Biochemist: The target is an inositolphosphotransferase Aur1/Ipt1 domain-containing protein from Frankiaceae, or possibly one domain of it: MTAPTAGPTRVGVHIAEDIDYYASPLGDPEIVAEERRHFADGTWTAYLLCTVVECPHCGHHYTTDALAGVVVETTSLVDAIVWADDPSLADADDYLHEQIRDLIDTEQANPTPPTEWVPLPVP

The starting binder is a nanobody: QVQLQESGGGLVQAGGSLRLSCAASGQTSRIGAMGWFRQAPGKEREFVALIYLSISTTYYADSVQGRFTISRDNAETTVYLQMNSLKPEDTAVYYCAAGVRIIRSKSEGEVYWGQGTQVTVSS

Modelled complex:
Amino acid sequence: MTAPTAGPTRVGVHIAEDIDYYASPLGDPEIVAEERRHFADGTWTAYLLCTVVECPHCGHHYTTDALAGVVVETTSLVDAIVWADDPSLADADDYLHEQIRDLIDTEQANPTPPTEWVPLPVP
Amino acid sequence: QVQLQESGGGLVQAGGSLRLSCAASGQTSRIGAMGWFRQAPGKEREFVALIYLSISTTYYADSVQGRFTISRDNAETTVYLQMNSLKPEDTAVYYCAAGVRIIRSKSEGEVYWGQGTQVTVSS
């Protein structure tokens, strides 16, 4: 991977559909039924948000953390990486972007050692 | 880890109102939903209300629909249960619950519970 300290590691978040998501962890049947209706009509989607780092030496992308079951109104951002310097983070104030900022801030405040980096999963 | 602290229970006359509060602390950024459950003596715990922190959608048990309102504090991870038009059958220990997402896509997360707060409605 890398032994030397190169330039700054670029941090972002990869947005994927959480295909394994079924229901809220609170599990009540009425809640599950409501969620399933919204998933069926496409108004809600459960997302998997993966914190991504870009190796400054090789340019490859790795994940360091993942937040599953992020249920929001369906967005067009799926399969994108939102980087820390992306203007959309400065402009957007919705819940999804708040989660993205939180994941980025967490990684930047306590960087994951390269020995724990995992290759970004292919969709 | 998430800790939940409930408050606001007590004794109230039928037709009266109470407001319960639940403050979450710890790793609260991973809480996706919070809700209220209740358990009367000799009965099983039952769902009362839920709010998604990601979406402003709320759900209620049929028995409380129109009388109870769940809401949240945007500045802190605190939820409230406003209970109006209280009836003796609302007498129970009320528990706050939080559904927490954990790392990696396989997890539906865990549920954390408060200690419970007694609500007693006298006729």

Where do they meet?

Structural biologist: Numbering each chain sequentially, the site includes a target loop bearing Ser24, Pro25 and Leu26, an acidic helix around Glu34, strands carrying Trp44 and Thr63 through Glu73, and helical Tyr95 and Asp102. All structures and binding outcomes here are computed predictions, not assay results.

Biochemist: What does tyrosine in place of the binder's Ser105 do?

Structural biologist: Predicted binding is essentially unchanged, so the starting design remains the incumbent, our best so far. This CDR3 serine grazes target Ala68; tyrosine rests against target Thr63 without evident benefit.

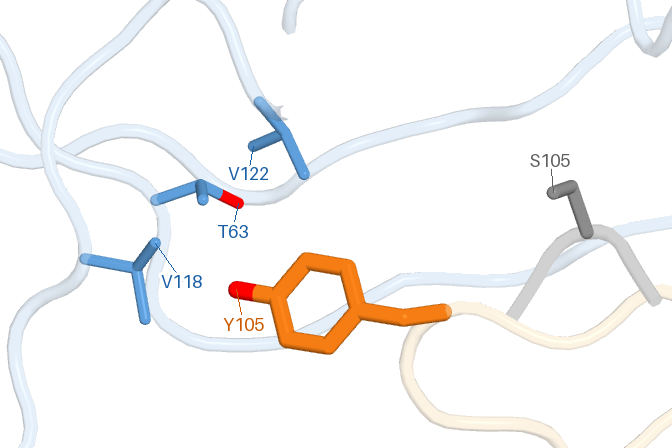
Tyrosine (orange) in place of Ser105 (gray), with target Thr63, Val118 and Val122 in blue. The close-ups each come from a single predicted structure, whose polar contacts are dashed; the discussion ignores those that don't recur across predictions.

Biochemist: And isoleucine in place of Ser54, with lysine in place of Arg101?

Structural biologist: That is predicted to impair binding, and is dropped. CDR2's Ser54 hydrogen-bonds to the target backbone at Val71, and CDR3's Arg101 at Ala68 and Gly69. Isoleucine lacks the hydroxyl and lysine the branched guanidinium, so either could be responsible, but the mutant cannot be placed reliably.

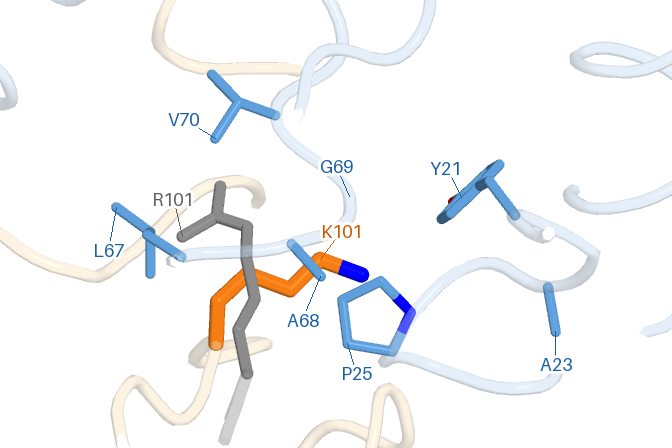
Lysine in place of Arg101, near target Leu67 through Val70.

Biochemist: Aspartate in place of Glu108?

Structural biologist: The modelled interface holds steady, and the incumbent stays. Neither acid at this CDR3 position keeps lasting contact with the target.

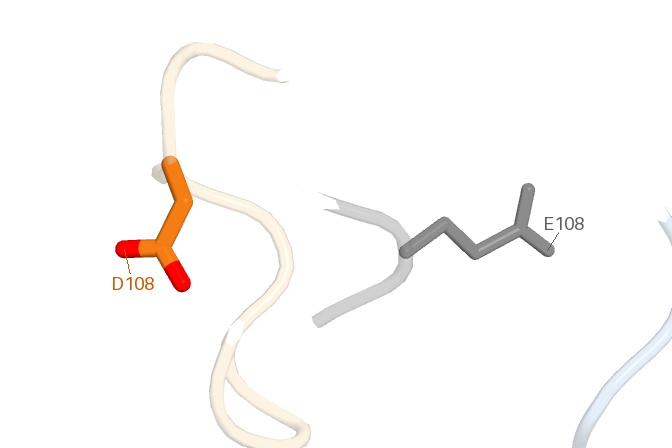
Aspartate in place of Glu108, with no target residue close enough to draw.

Biochemist: What about leucine in place of Ile55 and glutamate in place of Ser105?

Structural biologist: No real change is predicted, so neither is kept. In CDR2, leucine preserves isoleucine's contacts with target Trp44 and Val72 and adds Glu73, while glutamate gives up serine's faint touch on target Ala68.

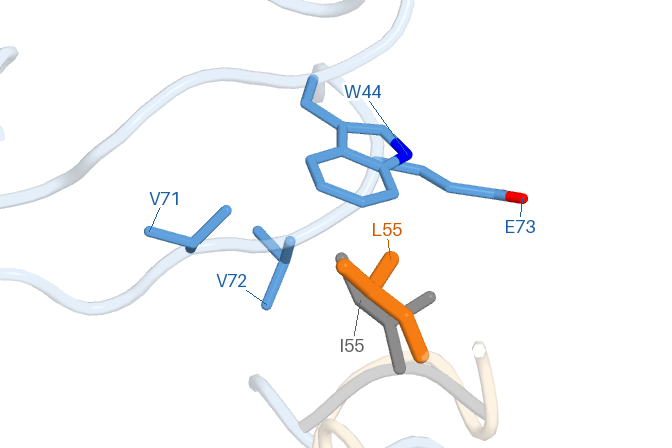
Leucine in place of Ile55, beside target Trp44, Val72 and Glu73.

Biochemist: Phenylalanine in place of Leu50?

Structural biologist: The modelled interface improves, making this mutant the incumbent. The CDR2 leucine lies against target Leu26 and Ile31; phenylalanine keeps those and reaches Ser24 and Gly27. Its broad ring probably covers the loop more fully.

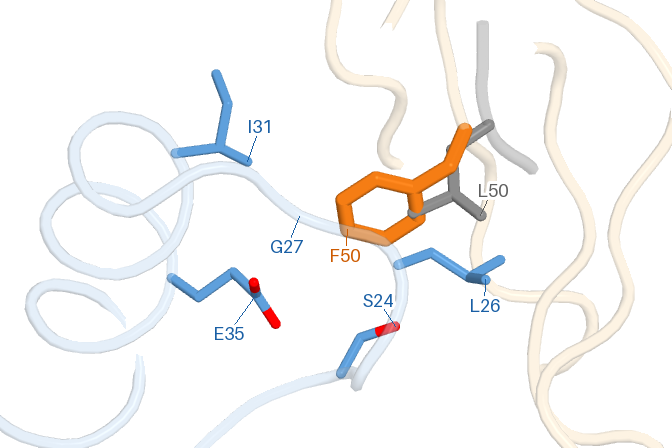
Phenylalanine in place of Leu50, with target Ser24, Leu26, Gly27 and Ile31.

Biochemist: Tyrosine in place of both Gly35 and Lys106?

Structural biologist: Together they are predicted to impair binding, and are discarded. CDR1's Gly35 just brushes target Leu26, while CDR3's Lys106 has no stable partner. There may be no room for a ring at the glycine, though the mutant's pose is too uncertain to tell.

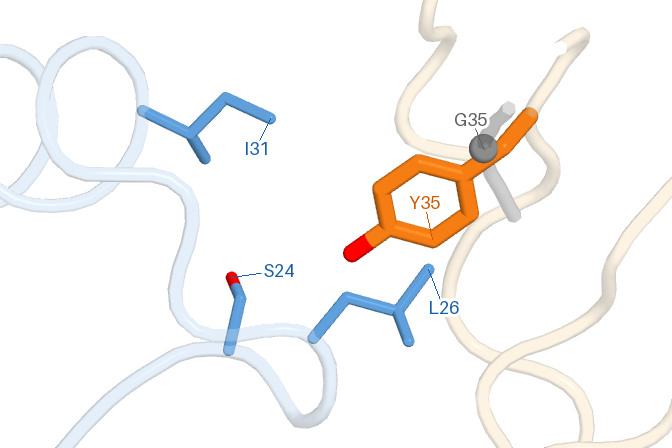
Tyrosine in place of Gly35, near target Ser24, Leu26 and Ile31.

Biochemist: Asparagine in place of Arg30, plus phenylalanine in place of Tyr59?

Structural biologist: The modelled interface deteriorates, so the incumbent stands. CDR1's Arg30 forms a salt bridge with target Asp65, and CDR2's Tyr59 leans on target Ile31, Glu34, Glu35 and Trp44. Losing either the charge or the hydroxyl could matter; no dependable pose emerges.

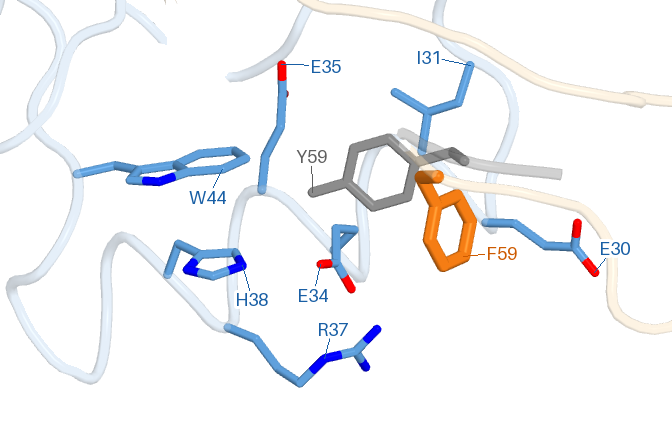
Phenylalanine in place of Tyr59, beside target Ile31, Glu34, Glu35 and Trp44.

Biochemist: How about glutamate in place of Ala33, with tyrosine in place of Ser105?

Structural biologist: This pair is predicted to improve binding, and both carry forward. Where CDR1's alanine skims the target loop, glutamate hydrogen-bonds to Ser24 and lies along Pro25 and Leu26. The tyrosine only grazes target Thr63. Since it is neutral alone on the starting design, glutamate seems the likelier contributor.

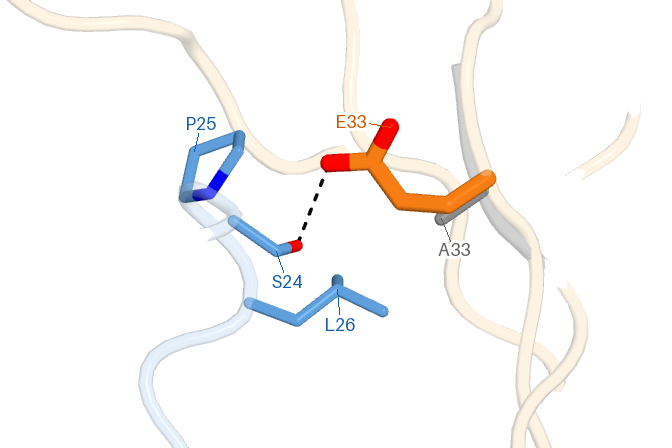
Glutamate in place of Ala33, with target Ser24, Pro25 and Leu26.

Biochemist: Glutamate in place of Gly99 and threonine in place of Ile103?

Structural biologist: The modelled interface improves, and both CDR3 substitutions join the incumbent. Glutamate settles against target Pro25, which glycine hardly reaches. Threonine, like isoleucine, scarcely meets target Asp65 and Ala66. Elsewhere, binder Phe37 gains contact with target Leu26 as binder Glu33 loses it. Better loop packing may help, but neither substitution is isolated.

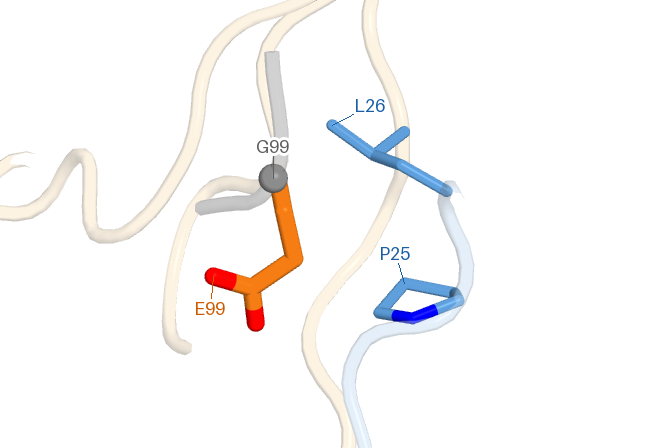
Glutamate in place of Gly99, beside target Pro25 and Leu26.

Biochemist: Asparagine in place of Gly32, and glycine in place of Arg104?

Structural biologist: Predicted binding stays about level, so neither is adopted. CDR1's position 32 remains marginal to the interface. In CDR3, glycine turns arginine's light touch on target Ala66 into a hydrogen bond between backbones, while binder Arg30 switches its salt bridge from target Asp65 to Asp102.

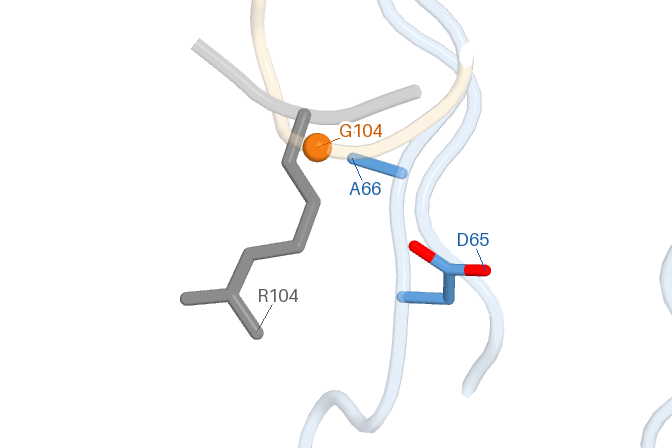
Glycine in place of Arg104, near target Asp65 and Ala66.

Biochemist: Asparagine in place of Arg30, now with leucine in place of Tyr59?

Structural biologist: These are predicted to impair binding, and are set aside. Asparagine forfeits the salt bridge to target Asp65. Leucine still meets target Glu34 but misses Ile31 and Glu35, suggesting it covers the helix less well than a ring.

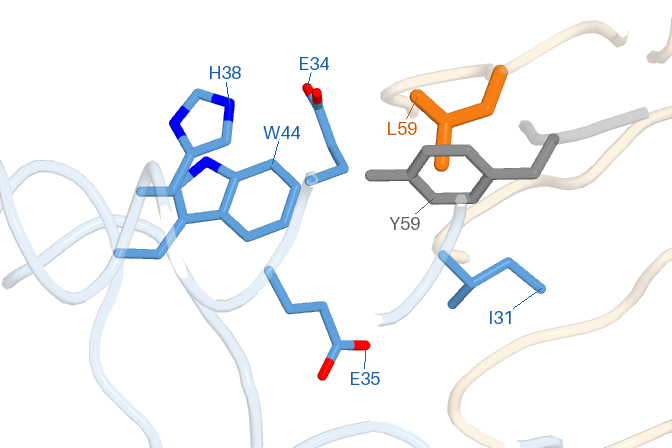
Leucine in place of Tyr59, with target Ile31, Glu34 and Glu35.

Biochemist: Isoleucine in place of Tyr52 and leucine in place of Thr57?

Structural biologist: The modelled interface deteriorates sharply, leaving the incumbent in place. In CDR2, isoleucine loses tyrosine's hydrogen bonds to target Tyr21 and Glu35 and its packing against Trp44 and Val71. Leucine retains threonine's contact with target Trp44, so the missing tyrosine is the stronger suspect.

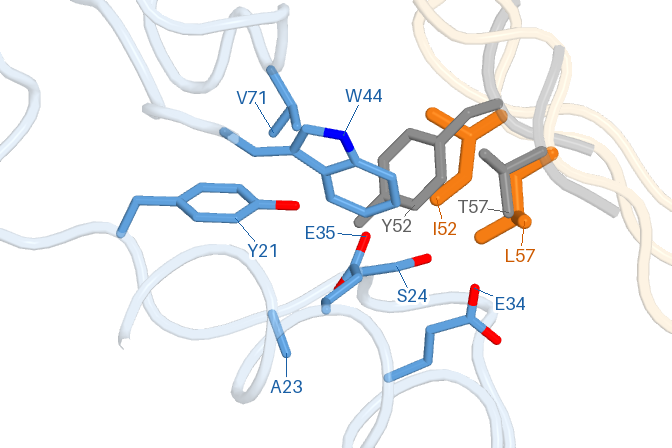
Isoleucine in place of Tyr52 and leucine in place of Thr57, near target Tyr21, Glu35 and Trp44.

Biochemist: What of tyrosine in place of Gly109, with isoleucine in place of Val111?

Structural biologist: They are predicted to improve binding, giving a new incumbent. Tyrosine reaches target Pro25 from a previously unengaged CDR3 position, and isoleucine keeps valine's contacts with target Pro25 and Leu26. Aromatic rings often stack well on proline, which may contribute. Binder Arg104 also now engages target Asp65.

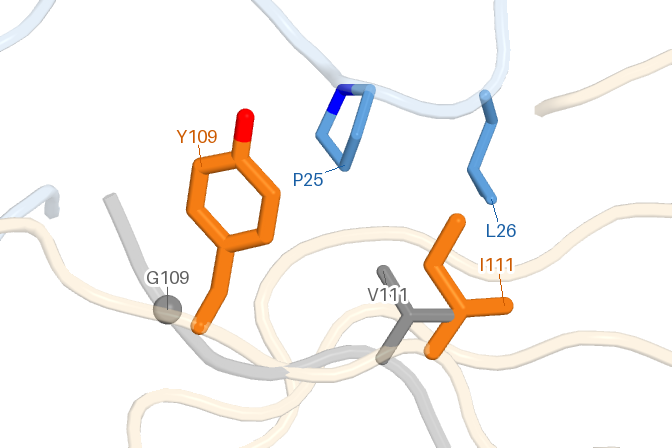
Tyrosine in place of Gly109 and isoleucine in place of Val111, beside target Pro25 and Leu26.

Biochemist: Leucine in place of Phe50, and glycine in place of Arg104?

Structural biologist: Here the modelled interface deteriorates, and neither is retained. Leucine loses target Ser24 and Gly27. Glycine bonds to the target backbone at Ala66 and Ala68, but target Asp65 loses its salt bridges to binder Arg104 and Arg30. Both substitutions plausibly cost something.

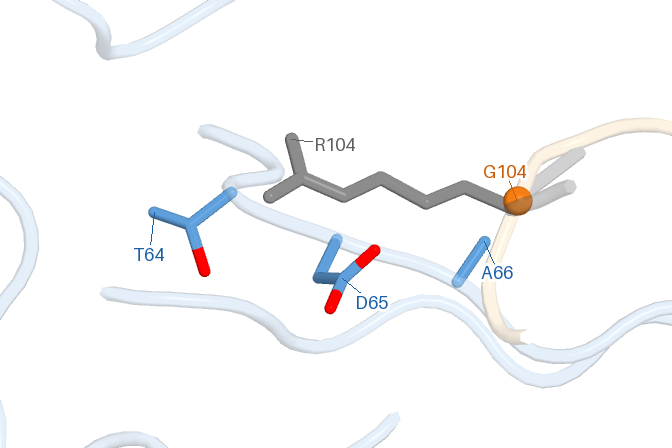
Glycine in place of Arg104, with target Thr64, Asp65 and Ala66.

Biochemist: Aspartate in place of Tyr59?

Structural biologist: That alone is predicted to impair binding severely, so tyrosine stays. Its packing along the target helix gives way to a negative charge near target Glu30. Lost coverage and repulsion probably compound each other.

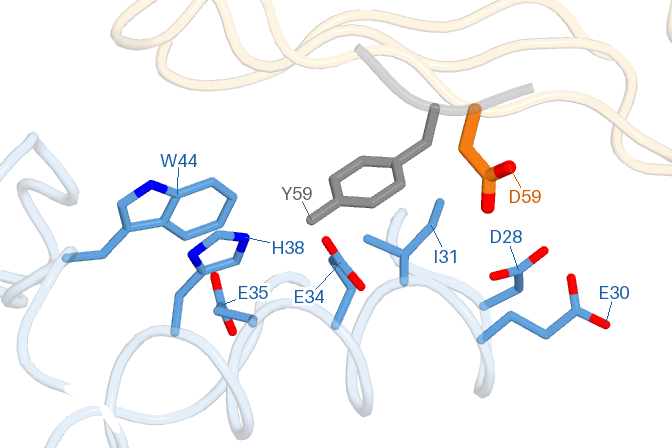
Aspartate in place of Tyr59, near target Glu30, Ile31, Glu34 and Glu35.

Biochemist: Isoleucine in place of Thr28, with glycine in place of Arg104?

Structural biologist: The modelled interface deteriorates, and the incumbent holds. CDR1's position 28 has no steady contact either way. Glycine again gains backbone bonds while the salt bridges to target Asp65 vanish, and binder Glu33 loses target Ser24. Removing Arg104 may cost more now that it engages the aspartate, though the isoleucine cannot be excluded.

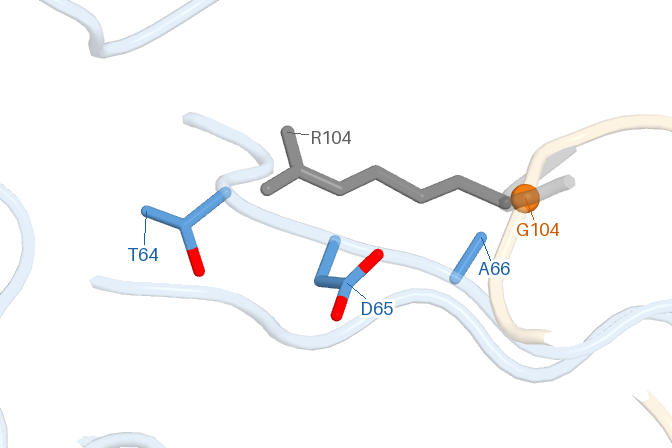
Glycine in place of Arg104, beside target Thr64, Asp65 and Ala66.

Biochemist: Asparagine in place of Gly32, with aspartate in place of Tyr59?

Structural biologist: The combination is predicted to impair binding greatly, and is rejected. Binder Gly32 only brushes target Tyr95, whereas Tyr59 covers the target's acidic helix. No trustworthy pose shows the new contacts, but aspartate's effect alone makes it the probable cause.

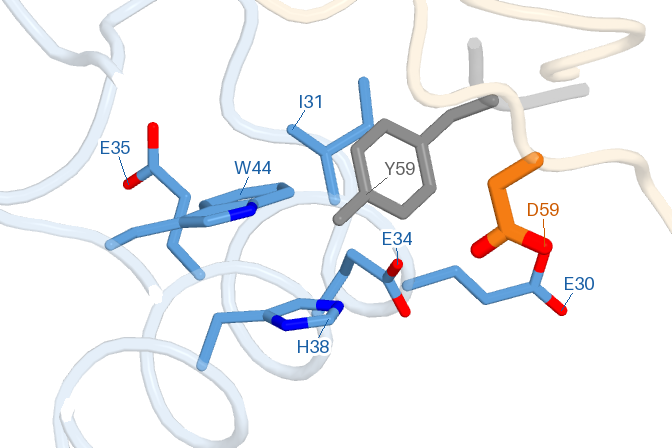
Aspartate in place of Tyr59, with target Glu30, Glu34 and Glu35.

Biochemist: Which design comes out best overall?

Structural biologist: The incumbent carrying Glu33, Phe50, Glu99, Thr103, Tyr105, Tyr109 and Ile111, which is predicted to bind far better than the start: QVQLQESGGGLVQAGGSLRLSCAASGQTSRIGEMGWFRQAPGKEREFVAFIYLSISTTYYADSVQGRFTISRDNAETTVYLQMNSLKPEDTAVYYCAAEVRITRYKSEYEIYWGQGTQVTVSS

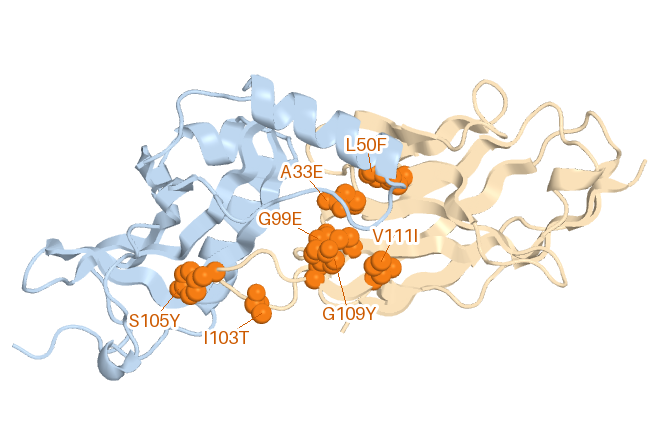
The final complex, with target pale blue, binder pale orange and side chains differing from the start as orange spheres.

Biochemist: So what does this target want from a binder?

Structural biologist: The predictions favor close coverage of the target loop from Ser24 to Gly27. An aromatic ring at binder position 50 is the clearest gain. Hydrogen bonding from Glu33 and packing from Glu99, Tyr109 and Ile111 also appear to suit that loop, though each arrives in a paired substitution.

They also favor keeping the binder's Tyr52, which both packs and hydrogen-bonds, and Tyr59, which lies along the acidic helix. Binder Arg30 and Arg104 complement target Asp65, while binder Ser54 and Arg101 offer hydrogen bonds to the target's strand backbone.

Above all, they disfavor aspartate at binder position 59. On evidence from paired substitutions, they also discourage replacing Tyr52 or Tyr59 with aliphatic side chains, removing those arginines, and adding bulk at Gly35.